# Design review: a minibinder against Thalassotalea Tat

The target was the transcriptional initiation protein Tat from Thalassotalea.

Target sequence: MERRQAIKALLASIGVAASSQTLFRIAQASQQNPPESQLWFREDQLELIKQFSEIILPETSSPGATTLKLHYFVDIMVKETLGKQKQRLFLNGLTLFQKALPTNDTEHKTPQLCVNYLSHFFSLPHTQLEEYQNFDALPLKKIPANKKAHYYQYAFLSTLKTLLVIGFFTHENVANILRDPKDYPVMYQPG

Starting binder: MSEENERLFKGFGKLPPSEETKEIAEAFVDYAEKALKDPKINPIARQFALAMRKNSKEYLKYVSQ

Computed backbone of the complex, before any changes:
Amino acid sequence: MERRQAIKALLASIGVAASSQTLFRIAQASQQNPPESQLWFREDQLELIKQFSEIILPETSSPGATTLKLHYFVDIMVKETLGKQKQRLFLNGLTLFQKALPTNDTEHKTPQLCVNYLSHFFSLPHTQLEEYQNFDALPLKKIPANKKAHYYQYAFLSTLKTLLVIGFFTHENVANILRDPKDYPVMYQPG
Amino acid sequence: MSEENERLFKGFGKLPPSEETKEIAEAFVDYAEKALKDPKINPIARQFALAMRKNSKEYLKYVSQ
């Protein structure tokens, strides 16, 4: 109940609306893996989304993005809440990363390569960040051809990061841990 | 290098105060503090956790005024 209202408030704060069906699917996916027939992304695409997500929100002594099933939250949100242009930006960036990363990772290089990409795209100079934010307002065909690939990768990672924050904010297990009296014993205080 | 992280979490800080948003900001602080104590944390997660902690603590001060 409160989670659905918190999700609506957060989404509204960034100009996004989600239907009651979308909010219900988010709640289910936080607890159980959705069937493959309900997923918008292919398994190889979700695996890469999961790998980037694990780097941004890793498992520590607290649950990280994988344990919280945030890659399924991302799938639902991209499918059901992004407009067609933002969906295309997200998919184009994801595809470019798939082409740049090894298909058979026998030497286990993919995690470090993802770290290197995140390090690059999250440290862009201020002027380049402003330029890409201006591109967010343009139709795709008006983005300069020689900048499209780099911009698509940036837009994918930037959108993913935003969705991870929203997914963590709305995840039932995080909110339940904080609200469980067993984790925070009630102390009597006169007054 | 974390300008985008700052902007992201400052958007969270504009949410109207409620018991729910306070508890979620506390969850963000709890997660971020545990992540920052991990000596093997990668630098991306570290920078993200720093922004998360800073802005969530600022939000908690705002809602508790």

All structures and binding effects described here were predicted by computation, and none was measured.

## Step 1: G11→E

With G11→E, the binder ranked far lower than the starting design. G11, in the binder's first helix, had made no lasting contact with the target, and the glutamate variant could not be placed reliably. The contacts did not explain this, though the site may have lacked room for a side chain.

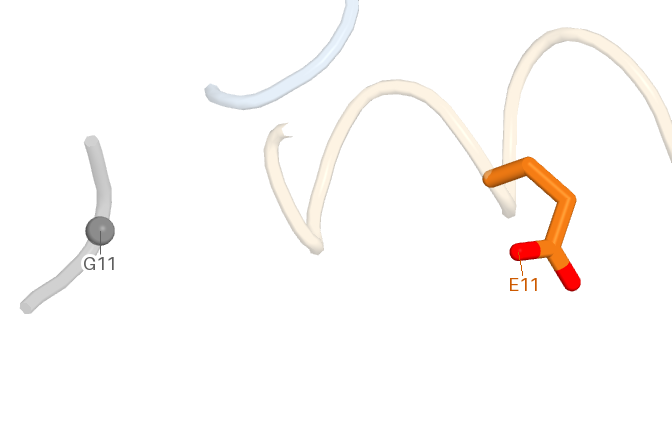
G11→E overlaid on the earlier pose, with the old side chain in gray and the new in orange; target residues, blue in these close-ups, are too distant to appear. Each close-up shows one of several predicted models, with close polar atoms joined by dashes; the discussion ignores those that don't recur across predictions.

## Step 2: A27→W

A27→W was predicted to be very harmful. The alanine, in the binder's second helix, had rested against target L178, whereas tryptophan left the binding arrangement uncertain. A space that suited a methyl group probably could not take a bulky indole ring.

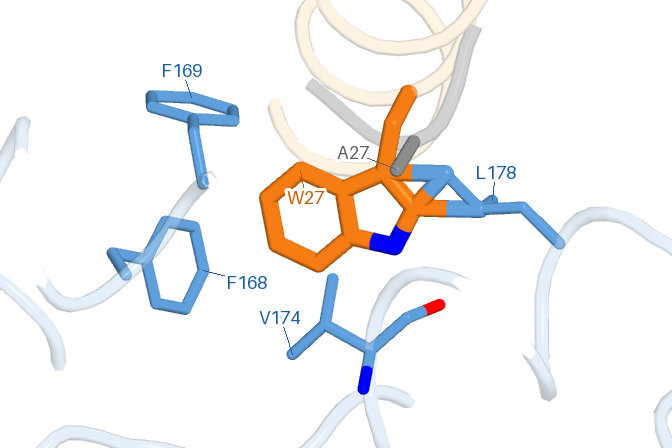
A27→W with target F168, F169, V174 and L178.

## Step 3: Y31→F

The Y31→F variant was expected to be a much weaker binder. Y31, in the second helix, had lain against target L57, S62 and F168 and hydrogen-bonded to the backbone of target P58. With phenylalanine, no dependable complex emerged. Since the change removed only the hydroxyl, that hydrogen bond likely helped fix the ring beside the target's loop.

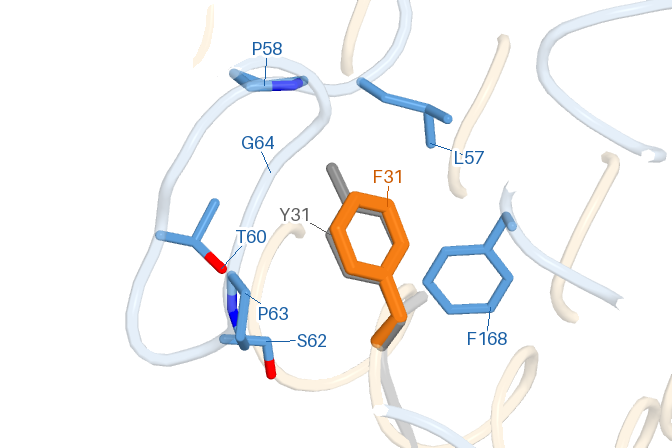
Y31→F overlaid on the earlier pose, with target L57, P58, T60, S62, P63, G64 and F168.

## Step 4: K34→A

K34→A ranked far below the best design so far. Both lysine and alanine at this second-helix position only grazed target T60, S61 and S62. Elsewhere, binder F12 lost contact with target F169, but these differences offered no clear reason for so large a drop.

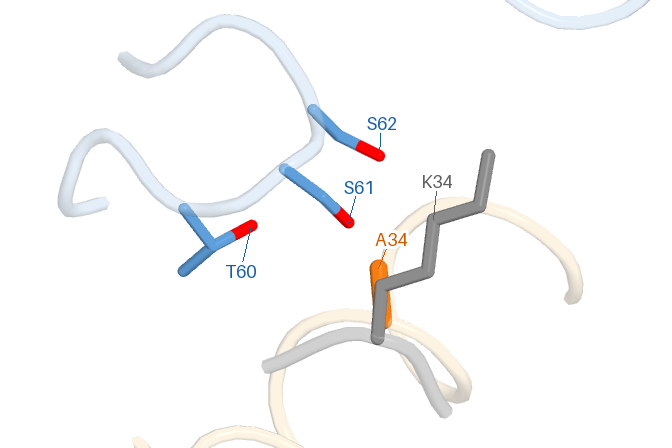
K34→A beside target T60, S61 and S62.

## Step 5: I41→A

The prediction for I41→A was strongly harmful. I41, in the binder loop before the third helix, had only brushed target P58, yet the alanine variant had no well-defined position on the target. The isoleucine may have supported its loop, where the neighboring N42 hydrogen-bonded to the backbone of target I55.

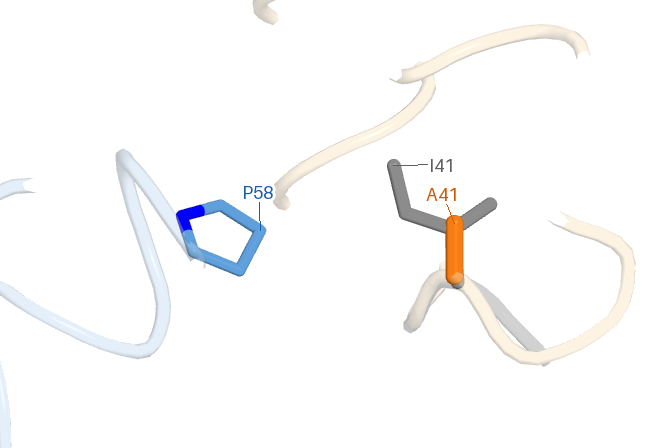
I41→A next to target P58.

## Step 6: F28→H

F28→H ranked lower. In the second helix, histidine kept the phenylalanine's contacts with target F168 and F169. Binder M1 gained a backbone hydrogen bond with target F122, binder I44 reached target I56, and binder M52 reached target F168, while binder L15 left target L10. The added contacts did not rescue the design, perhaps because a polar ring suited this hydrophobic patch poorly.

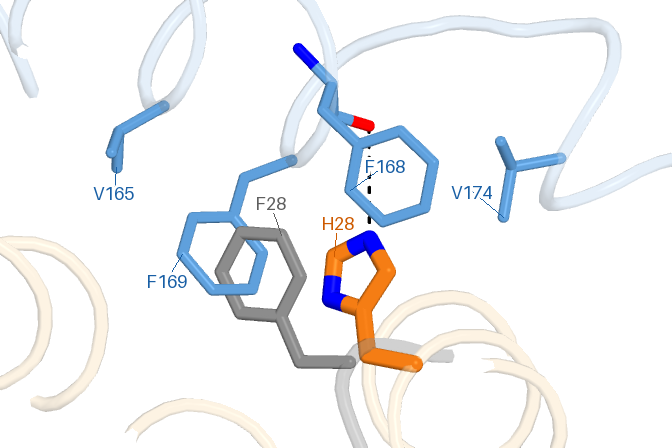
F28→H with target V165, F168, F169 and V174.

## Step 7: E4→A

A weaker binder was expected from E4→A. The first-helix glutamate had formed a salt bridge with target K161, hydrogen-bonded to target Y154 and S158, and leaned on the Y154 side chain. Alanine merely skimmed target L129 and K161. Binder A27 gained target F169, but binder F12, L15 and F28 lost target F169, L10 and F168, respectively. Removing the carboxylate probably loosened a polar anchor for the helix.

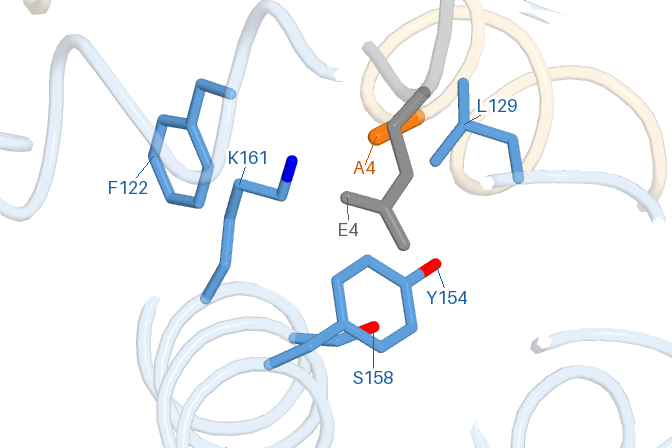
E4→A among target F122, L129, Y154, S158 and K161.

## Step 8: L15→P

L15→P was predicted to do considerable harm. From the loop after the binder's first helix, leucine had nestled against target L10 and F169. The proline variant gave no trustworthy complex. Proline shortened the hydrophobic reach and constrained the backbone just ahead of binder P16 and P17, and either effect could have mattered.

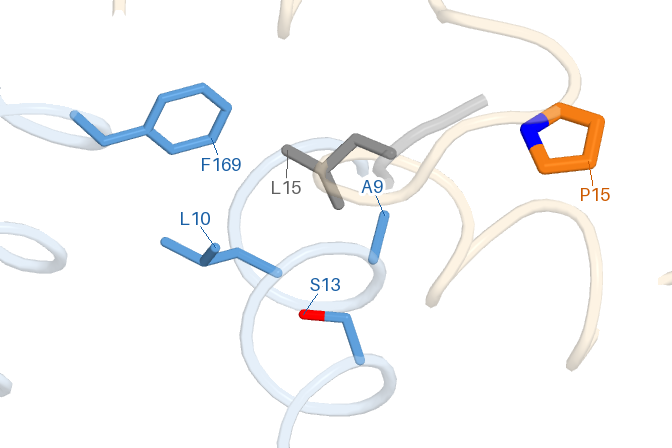
L15→P overlaid on the earlier pose, with target A9, L10, S13 and F169.

## Step 9: L50→E

L50→E ranked higher and replaced the starting sequence as the best design so far. Neither side chain at this third-helix position touched the target consistently. Binder E4 gained contact with target F122, and binder F12 lost target F169, so that loss, also seen with K34→A, was not necessarily costly. The benefit was probably indirect: if the position faced solvent, glutamate would have suited it better than leucine.

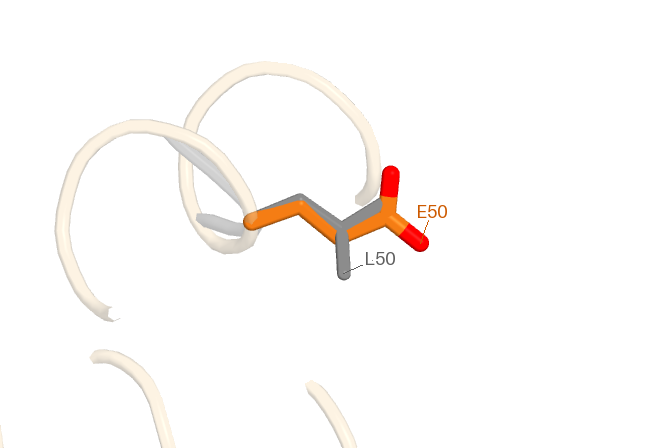
L50→E, with no target residue near enough to draw.

## Step 10: T21→L

Added to the L50→E design, T21→L ranked far lower. Neither threonine nor leucine at this second-helix site had a stable target contact, but the binder shifted on the target. The larger side chain may have disturbed the binder's own packing, although the contacts did not reveal a cause.

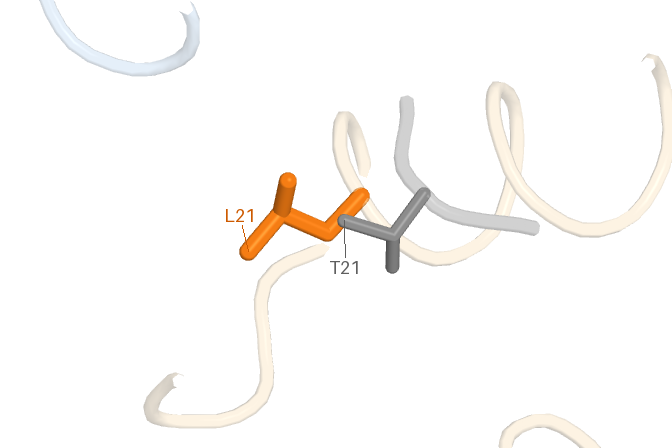
T21→L, with no target residue within drawing range.

## Step 11: F9→L

F9→L was expected to weaken binding greatly. F9, in the first helix, had sat against target V165, and with leucine the placement became unreliable. Hydrophobicity alone was apparently not enough, and the site may have needed the size or flat shape of the ring.

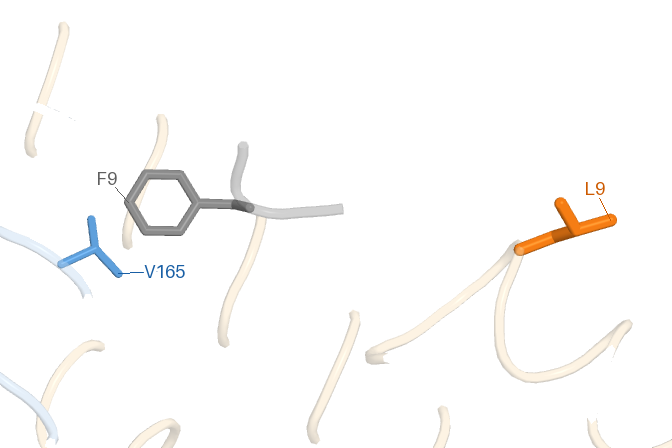
F9→L overlaid on the earlier pose, with target V165.

## Step 12: I44→E

I44→E was predicted to be highly harmful. The third-helix isoleucine had fitted against target I55, L118 and S119, while the glutamate variant found no convincing way to bind. Burying a carboxylate against this largely nonpolar surface would likely have cost its hydration with little in return.

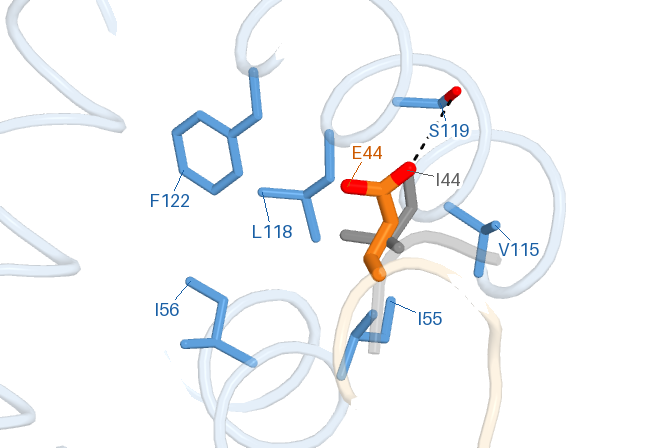
I44→E surrounded by target I55, I56, V115, L118, S119 and F122.

## Step 13: F48→Q

The design carrying F48→Q ranked much lower. From the third helix, F48 had spanned target I56, L57, K161 and V165, linking separate stretches of the target chain. With glutamine, the model of the complex was uncertain. A flexible polar amide probably could not replace the ring's broad hydrophobic face.

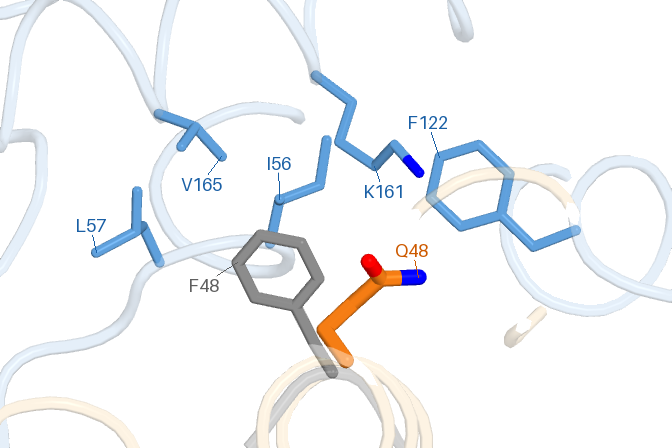
F48→Q with target I56, L57, F122, K161 and V165.

## Step 14: F28→Y

For F28→Y, a much weaker binder was expected. In the best design so far, F28 touched target V165 and F168, and tyrosine did the same. Binder L15 gained target S13, while binder E4 lost a contact with target S158. Histidine and tyrosine both brought polar atoms to this site and both ranked lower, suggesting that it preferred a wholly nonpolar ring.

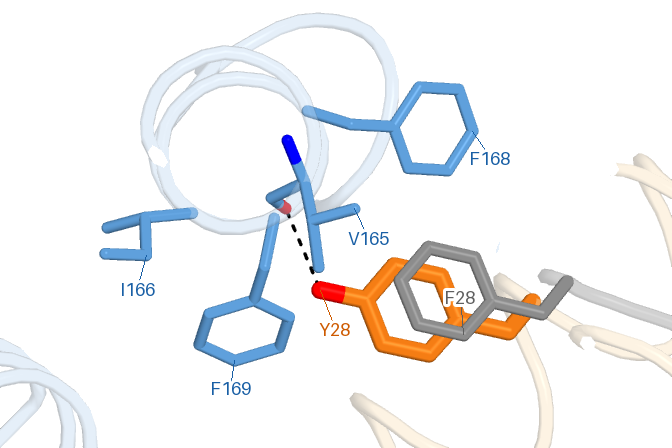
F28→Y with target V165, I166, F168 and F169.

## Step 15: K34→E

K34→E ranked far beneath the best design so far. The lysine had made only glancing contact with target S61 and S62, and the charge-reversed variant could not be positioned with confidence. Together with K34→A, this suggested a role for lysine's positive charge or long side chain, possibly within the binder itself.

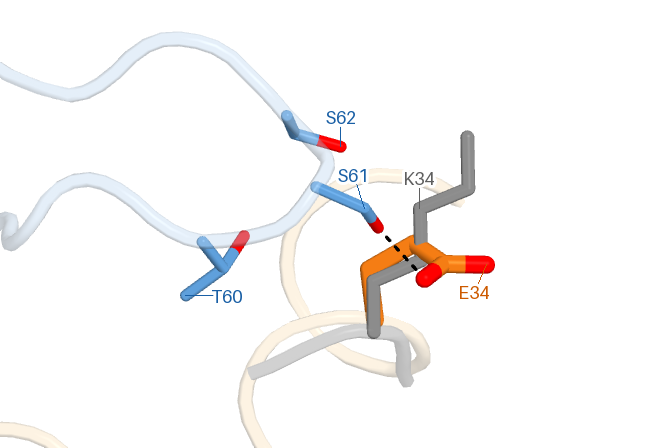
K34→E beside target T60, S61 and S62.

## Step 16: N55→A

N55→A was predicted to be helpful and joined L50→E in the best design so far. This third-helix position stayed clear of the target both before and after. Binder E4 traded target F122 for L129, while binder N5 and Q47 each gained target F122. Alanine favors helices more than asparagine does, so it may have steadied the helix carrying binder I44, Q47 and F48.

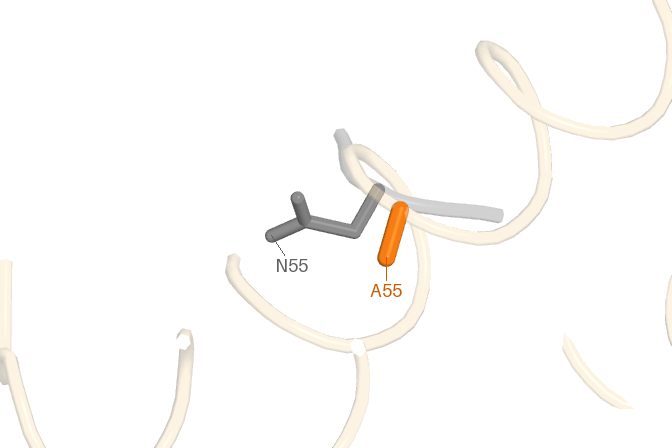
N55→A, with no target residue close enough to show.

## Step 17: E19→M

On the L50→E/N55→A design, E19→M was predicted to be very harmful. E19, at the start of the second helix, had no persistent target contact, and the methionine variant had no reliable placement. The contacts left this unexplained, though an acidic residue can stabilize the beginning of a helix.

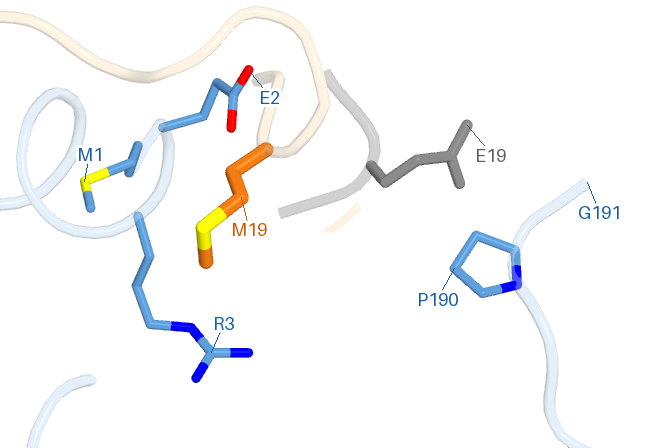
E19→M overlaid on the earlier pose, with target M1, E2, R3, P190 and G191.

## The resulting design

The best design overall carried L50→E/N55→A. It ranked far higher than the start, and its interface was predicted with confidence.

Final binder: MSEENERLFKGFGKLPPSEETKEIAEAFVDYAEKALKDPKINPIARQFAEAMRKASKEYLKYVSQ

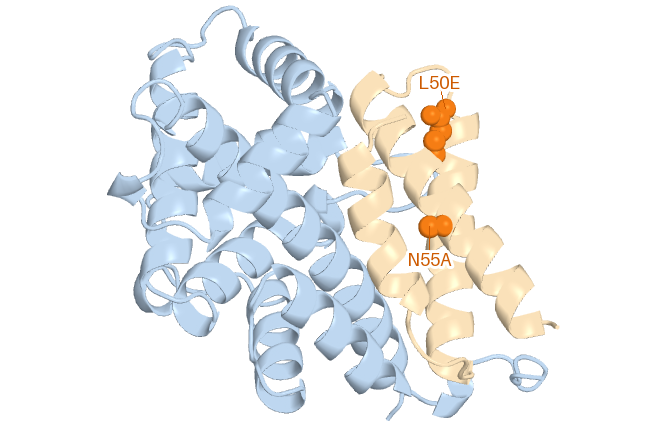
The whole final complex, with the target in pale blue, the binder in pale orange and the side chains changed from the start as orange spheres.

## What this target wants from a binder

The predictions favored hydrophobic coverage of target I55, I56, L57, F122, V165, F168 and F169. Binder F9, F28 and F48 converged on target V165, and phenylalanine outranked every replacement tried at those positions. Binder I44 supplied an aliphatic side chain against target I55, L118, S119 and F122. Leucine was preferred to proline at binder position 15, which finally lay against target A6 and A9.

The models also favored specific polar anchors: tyrosine at binder position 31, hydrogen-bonded to the backbone of target P58, and glutamate at position 4, paired with target K161 and S158. Binder N5 and N42 added hydrogen bonds to target K161 and the backbone of target I55, although neither was varied.

The predictions argued against polar or charged groups at binder positions 28, 44 and 48, and against a bulky residue at 27. They also favored keeping binder G11, E19, T21, K34 and I41, so little direct contact did not make a position safe to change. Both predicted gains came from third-helix positions that did not engage the target, with glutamate at 50 and alanine at 55, probably by supporting the interface already there.